User: What is the target, and how does the starting design sit on it?

Model: The target is a carrier domain-containing protein from Actinomycetes, and the binder is a 63-residue minibinder.

Target: MGLRTATRTGRGADINTDELSPESIQLWLTGLVARHVERPPMEIDRDVPLSEYGLDSVYVLALCADIEDHWGVSVEPTLMWDYPTIAGFGNALLELINESRPVS

Starting design: MSSEDEALRKFLRKIKSTNRSSVAFVKENKERFASSLEEISERSSSPSVQYRVDEAYEALRSL

Computed backbone of the complex, before any changes:
Amino acid sequence: MGLRTATRTGRGADINTDELSPESIQLWLTGLVARHVERPPMEIDRDVPLSEYGLDSVYVLALCADIEDHWGVSVEPTLMWDYPTIAGFGNALLELINESRPVS
Amino acid sequence: MSSEDEALRKFLRKIKSTNRSSVAFVKENKERFASSLEEISERSSSPSVQYRVDEAYEALRSL
Repeated sequence: MGLRTATRTGRGADINTDELSPESIQLWLTGLVARHVERPPMEIDRDVPLSEYGLDSVYVLALCADIEDHWGVSVEPTLMWDYPTIAGFGNALLELINESRPVS
Repeated sequence: MSSEDEALRKFLRKIKSTNRSSVAFVKENKERFASSLEEISERSSSPSVQYRVDEAYEALRSL
């Protein structure tokens, strides 16, 4: 019984910090970006810089607010400029969320 | 409510917050944020967006 297995019932409609993975973070970010640019999520490529979707300056701050609201972490705006794709930013965001959680 | 309206509301919330790193970042990049506000203003005919753009300009200018 030392190793937890993911045998739980279906994936819920709620994603919380206990189910974090690079994939779940990227999916959440894709939906967030899609909403802000008013495009279908399938048109959002995780490896395309967000600036190519028109998400500049004001939108960077708006995204930071959304992330803070959902995950409870404070995101430096420069992080999005250092990691301008969903894939890269998603990895950085995952680390921030993990650092904000207590050890237990 | 338009995505522009939501983005402006959230931008205003961030620069009015007690989070000093976000405020300092905006203050050091005022020209970029002003350009972003101008683009939003030019693309929208919504009166509510225009009011929020004006509010955002005032907040930006006061930093």

All structures and binding outcomes here are computational estimates, and none has been measured. The binder's first two helices lie across a nonpolar target patch around Val58 and Leu61. Binder Phe25 reaches target Trp81, while the first helix forms salt bridges with target Arg35, Asp66, Glu68 and Asp69. Each step is compared with the parent sequence, the best design so far.

User: What happens with binder substitutions Glu6 to Tyr, Asn19 to Val and Val26 to Leu?

Model: Glu6 pairs with target Arg35, loop residue Asn19 grazes target Ser74, and Val26 rests on target Leu61. The trio is expected to hurt badly. No reliable pose emerges, and the blame cannot be divided, so the parent stays.

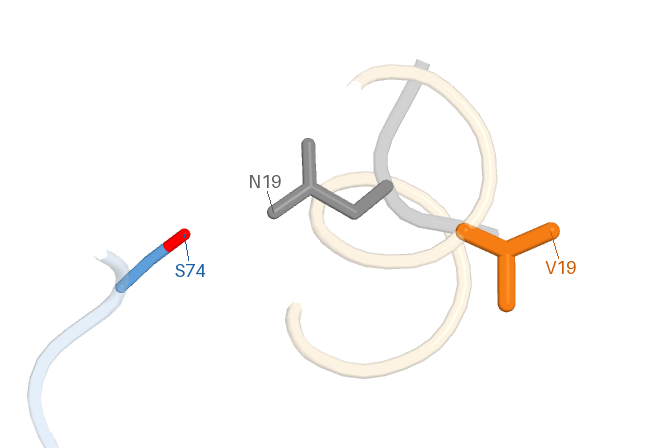
Asn19 to Val, overlaid on the parent's pose near target Ser74, with the old side chain gray, the new one orange and target residues blue. The close-ups each come from a single predicted structure, whose polar contacts are dashed; the text counts only contacts that most of the models share.

User: And Arg13 to Ile?

Model: In the first helix, Arg13 forms a salt bridge with target Asp69. The variant is a poorer predicted binder and is dropped. Ile makes no lasting contact, probably being too short and uncharged for this acidic partner. Binder Glu6 also loses its bridge to target Arg35.

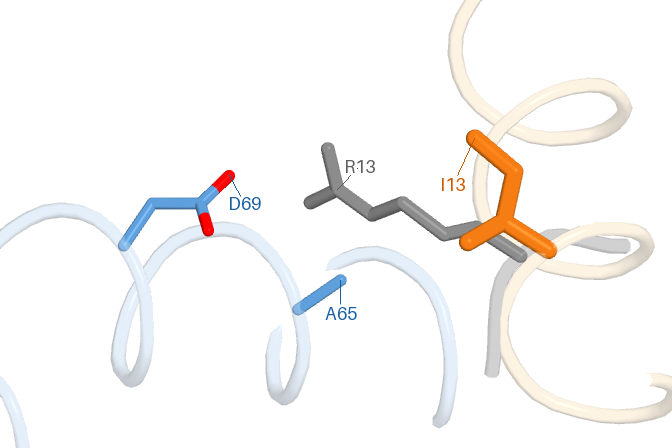
Arg13 to Ile, with target Ala65 and Asp69.

User: What about its neighbor, Lys14 to Met?

Model: Lys14 lies on target Leu61 and Ala65 and pairs with target Glu68. This substitution is expected to help, and it enters the parent sequence. Met keeps the packing without the salt bridge, suggesting that a nonpolar chain suits this surface better than a charge.

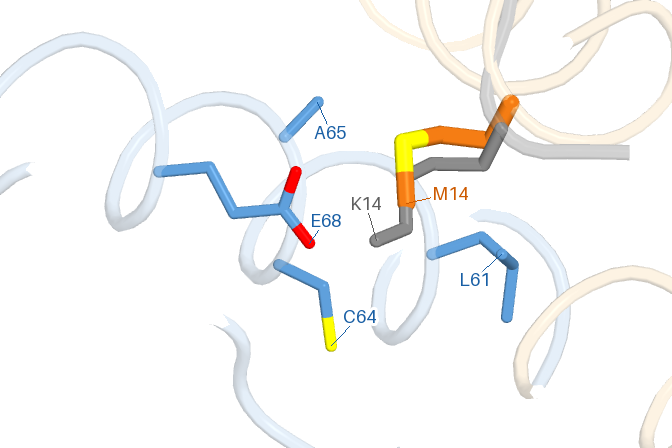
Lys14 to Met, with target Leu61, Cys64, Ala65 and Glu68.

User: How do Ser22 to Val, Glu28 to Ala and Phe33 to Ile fare?

Model: All are in the second helix. Ser22 brushes target Leu61, Glu28 has no stable contact, and Phe33 covers target Ser57, Val58 and Leu61. Together they give a better predicted binder and are kept.

Val22 now packs against Leu61, Ile33 retains only Ser57, and Ala28 stays clear. Binder Phe25 gains target Val60, while binder Val26 leaves Leu61 and binder Ser36 loses its hydrogen bond to the Val58 backbone. Repacking may explain the gain, but no single substitution can be credited.

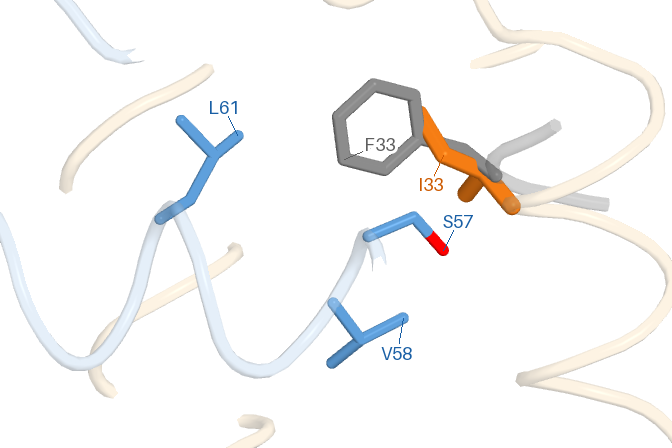
Phe33 to Ile, with target Ser57, Val58 and Leu61.

User: What about Ser3 to Val, Asn29 to Glu and Arg32 to Ser?

Model: Ser3 hydrogen-bonds to target Glu38, Asn29 skims target Trp81, and the backbone of Arg32 bonds to target Ser57. The set is expected to help and carries forward.

Val3 packs against target Arg35 and Glu38. Glu29 and Ser32 both hydrogen-bond to Ser57, and binder Ser36 bonds to target Asp56. This polar network may outweigh some lost packing on target Val58 and Tyr59, though the individual contributions are unknown.

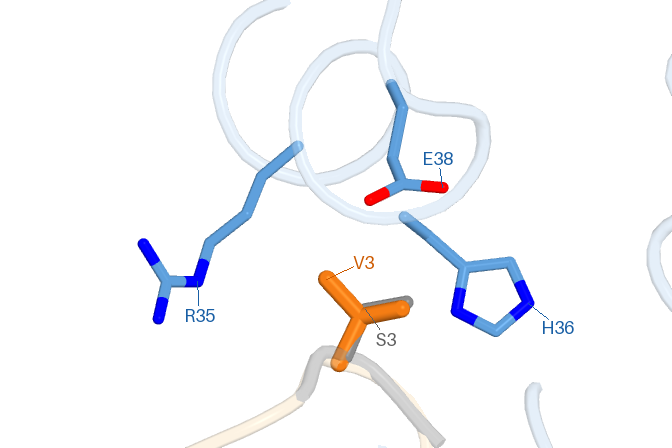
Ser3 to Val, with target Arg35, His36 and Glu38.

User: And Phe25 to Tyr?

Model: Phe25 nestles among target Ser57, Val60, Leu61, Pro77 and Trp81. Tyr makes a far poorer predicted binder and is discarded. The model finds no dependable placement, perhaps because this largely nonpolar pocket cannot accommodate an added hydroxyl.

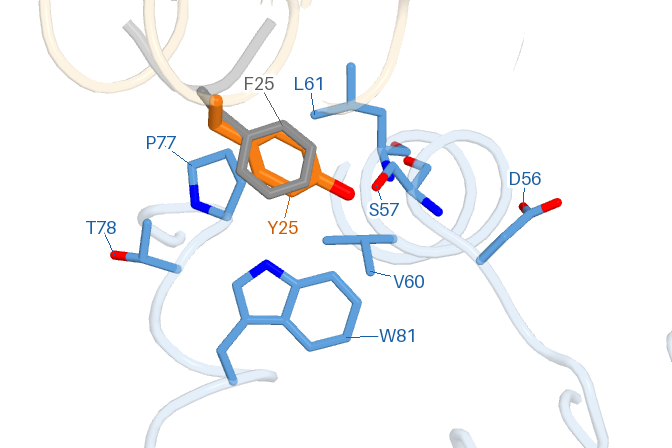
Phe25 to Tyr, overlaid on the parent's pose among target Asp56, Ser57, Val60, Leu61, Pro77, Thr78 and Trp81.

User: What does Arg13 to Ser do?

Model: Arg13 now bonds to the backbone of target Ala65 as well as pairing with Asp69. Ser is expected to hurt, so Arg stays. Both contacts vanish, despite some added packing elsewhere. Taken with the Ile result, this suggests that the position needs reach and positive charge.

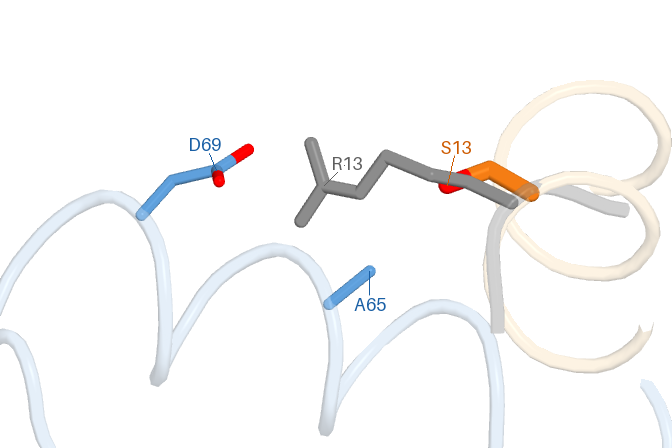
Arg13 to Ser, with target Ala65 and Asp69.

User: And Ser32 to Pro?

Model: Ser32 hydrogen-bonds to target Ser57 from the second helix. Predicted binding is about the same, and the parent stands. Pro only grazes Ser57 and the Glu6 salt bridge goes, but new packing on target Val58, Tyr59 and Pro77 may compensate.

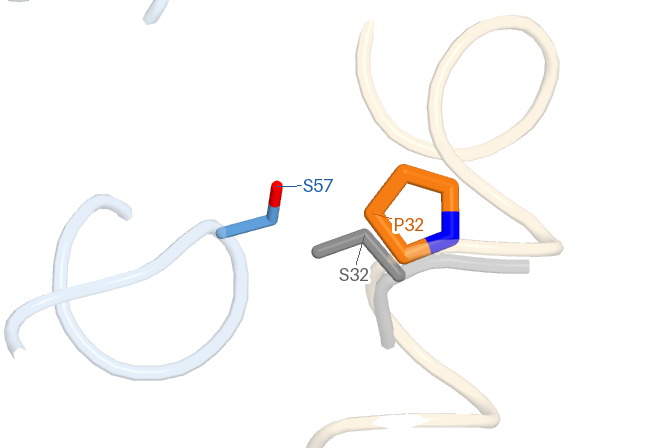
Ser32 to Pro, with target Ser57.

User: What about Glu29 to Asp?

Model: Glu29 also hydrogen-bonds to target Ser57. The result is a poorer predicted binder, so Glu remains. Asp keeps the bond and packing grows elsewhere, so the contacts do not explain the decline. Asp's weaker preference for helices is one possibility.

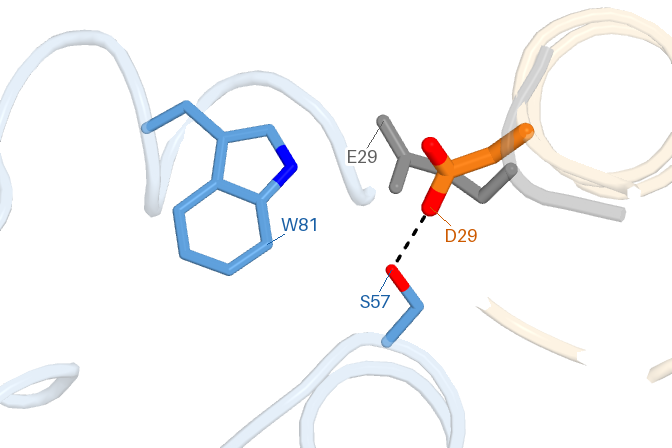
Glu29 to Asp, with target Ser57 and Trp81.

User: How does Ala24 to Arg fare?

Model: Ala24, in the second helix, makes no consistent target contact. Little change is expected, and Ala is retained. Arg just reaches target Thr78, probably too lightly to matter.

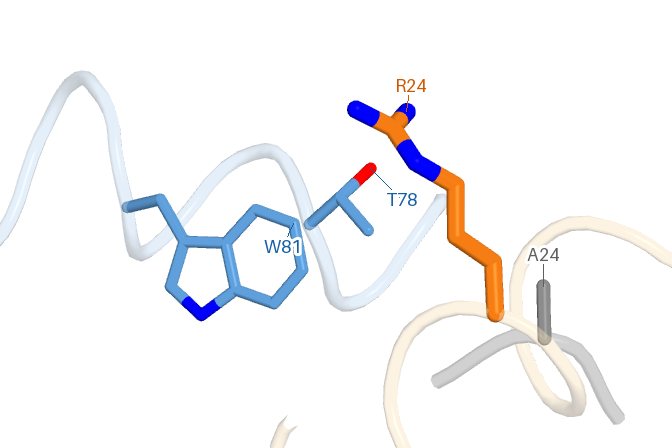
Ala24 to Arg, with target Thr78 and Trp81.

User: What about Lys10 to Met, Met14 to Gln and Ser36 to Leu?

Model: Lys10 lies along target Ala62 and Ala65 and pairs with target Asp66. Met14 touches target Leu61, Cys64, Ala65 and Glu68, and Ser36 bonds to target Asp56. This combination is expected to hurt greatly and is set aside. The pose becomes uncertain. Removing two polar links while putting an amide on a nonpolar patch could each contribute.

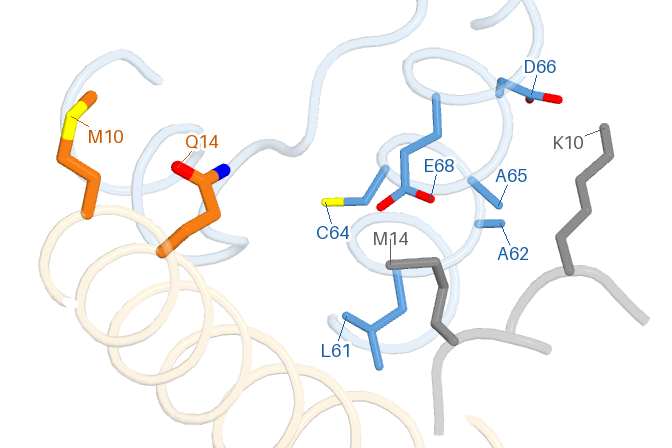
Lys10 to Met and Met14 to Gln, overlaid on the parent's pose along target Leu61, Ala62, Cys64, Ala65, Asp66 and Glu68.

User: And Ala7 to Val?

Model: From the first helix, Ala7 lightly touches target His36, Val58 and Ala62. Val yields a better predicted binder, which becomes the parent sequence. It packs against target Tyr59 and Ala62, probably filling space that Ala leaves open. Binder Lys10 gains a hydrogen bond to His36, and binder Ile33 and Ser36 settle on Val58, although the Glu6 salt bridge is lost.

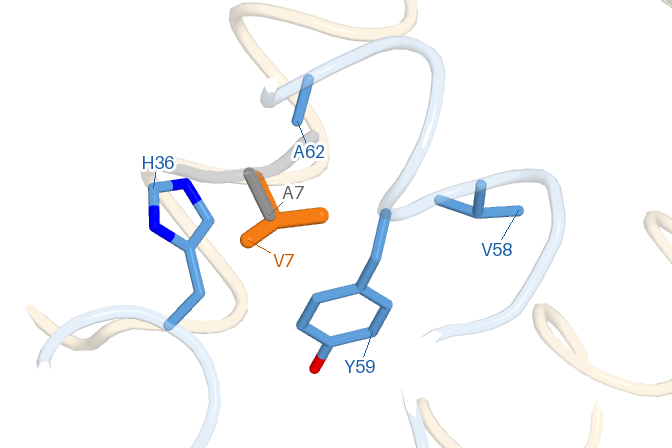
Ala7 to Val, with target His36, Val58, Tyr59 and Ala62.

User: What happens with Lys10 to His, Met14 to Ile and Phe25 to Thr?

Model: Lys10 links target His36 and Asp66, Met14 covers target Leu61 and Ala65, and Phe25 occupies the pocket by target Trp81. The variant is a much poorer predicted binder and is not kept. It has no trustworthy pose. Thr would probably leave the pocket underfilled, but the other two substitutions may matter as well.

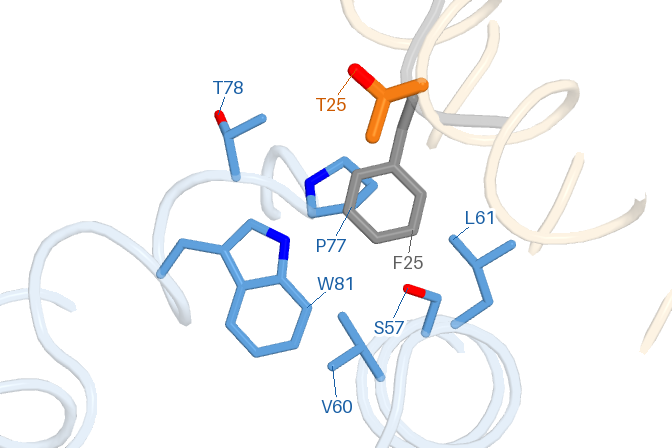
Phe25 to Thr, overlaid on the parent's pose among target Ser57, Val60, Leu61, Pro77, Thr78 and Trp81.

User: And Phe11 to Val, Met14 to Leu and Ile33 to Gln?

Model: Phe11 rests on target Val58 and Leu61, Met14 on Leu61 and Ala65, and Ile33 on target Ser57 and Val58. These are expected to hurt severely, leaving the parent in place. No convincing complex forms in the model, possibly because smaller or more polar side chains cover the central patch less well.

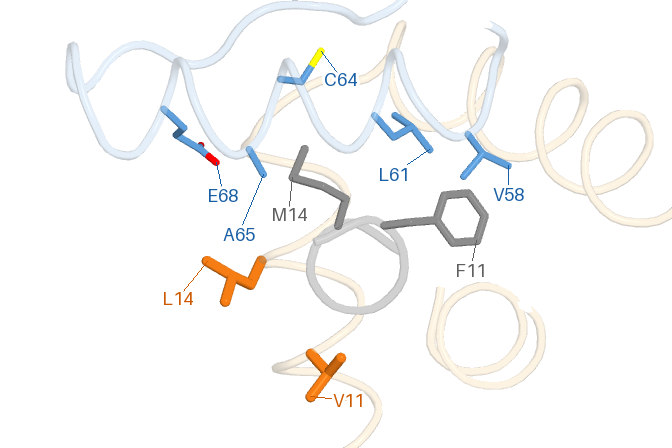
Met14 to Leu and Phe11 to Val, overlaid on the parent's pose by target Val58, Leu61, Cys64, Ala65 and Glu68.

User: What about Ser21 to Ala, Ser46 to Asp and Leu60 to His?

Model: Ser21 touches target Glu76, while Ser46 in a loop and Leu60 in the third helix have no steady target partner. A far poorer predicted binder results, and it is rejected. The pose is unreliable, which the few contacts involved hardly explain. Disturbance of the binder's own fold is possible.

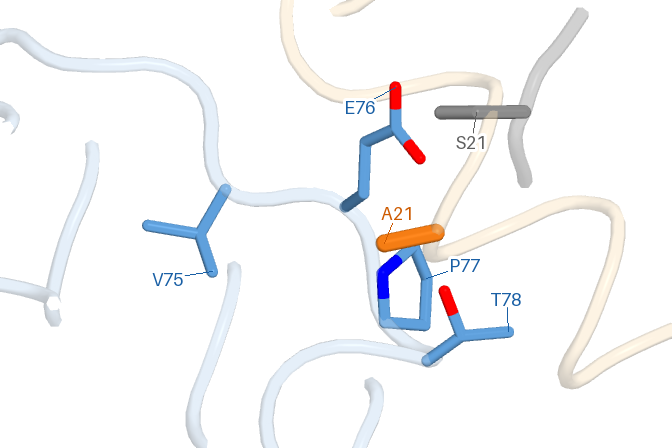
Ser21 to Ala, overlaid on the parent's pose near target Val75, Glu76, Pro77 and Thr78.

User: And Lys30 to Arg?

Model: Lys30 sits in the second helix without a regular target contact. The swap is expected to make little difference, so Lys stays. Arg keeps the charge and likewise finds no partner. Binder Arg43 loses a hydrogen bond to target Tyr59, with no evident cost.

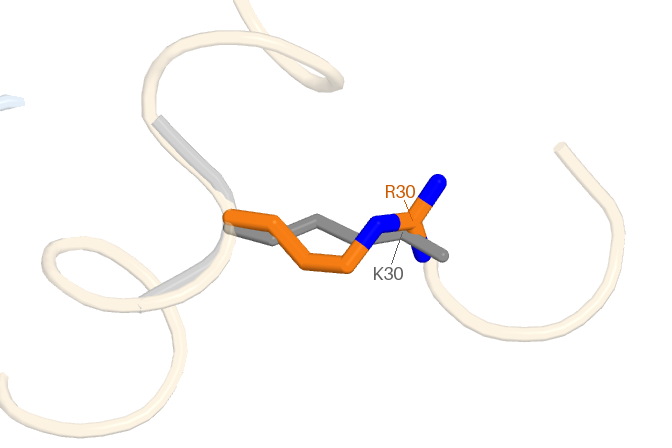
Lys30 to Arg, with no target residue close enough to draw.

User: What about Ile33 to Lys?

Model: Ile33 packs against target Ser57 and Val58. Lys is expected to hurt sharply, and Ile is kept. The model cannot place this variant with confidence, plausibly because a charge is unwelcome against nonpolar Val58.

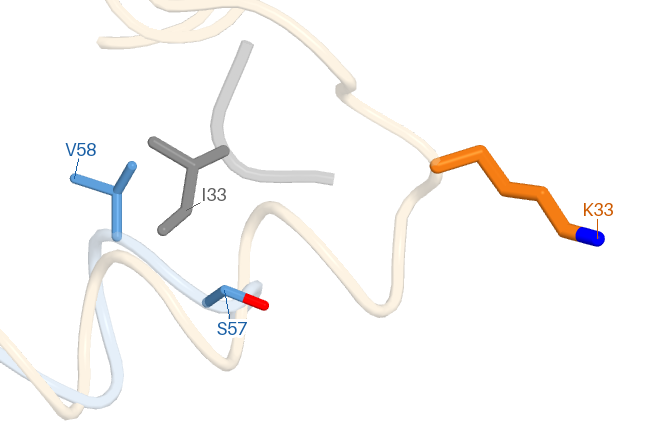
Ile33 to Lys, overlaid on the parent's pose by target Ser57 and Val58.

User: Which design comes out best?

Model: The one carrying Val3, Val7, Met14, Val22, Ala28, Glu29, Ser32 and Ile33. It is a far better predicted binder than the start, with a confidently modelled interface.

Final design: MSVEDEVLRKFLRMIKSTNRSVVAFVKAEKESIASSLEEISERSSSPSVQYRVDEAYEALRSL

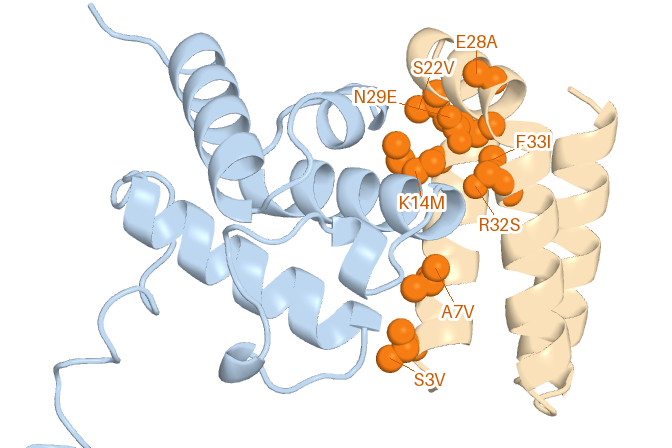
The final complex, with the target pale blue, the binder pale orange and side chains that differ from the start as orange spheres.

User: So what does this target want from a binder?

Model: The predictions favor nonpolar cover over target Val58, Tyr59, Leu61, Ala62 and Ala65, supplied by binder Val7, Phe11, Met14, Val22 and Ile33, with Phe25 in the pocket beside target Trp81. Around that core, they favor long positive side chains at binder positions 10 and 13, facing target Asp66 and Asp69, and Glu29 at target Ser57. Support for Lys10, Phe11 and Val22 is less direct, since they change only in groups.

They disfavor a hydroxyl on the ring at binder position 25, Lys at 33, short uncharged residues at 13 and Asp at 29. Binder positions 24, 30 and 32 appear to tolerate the substitutions tried.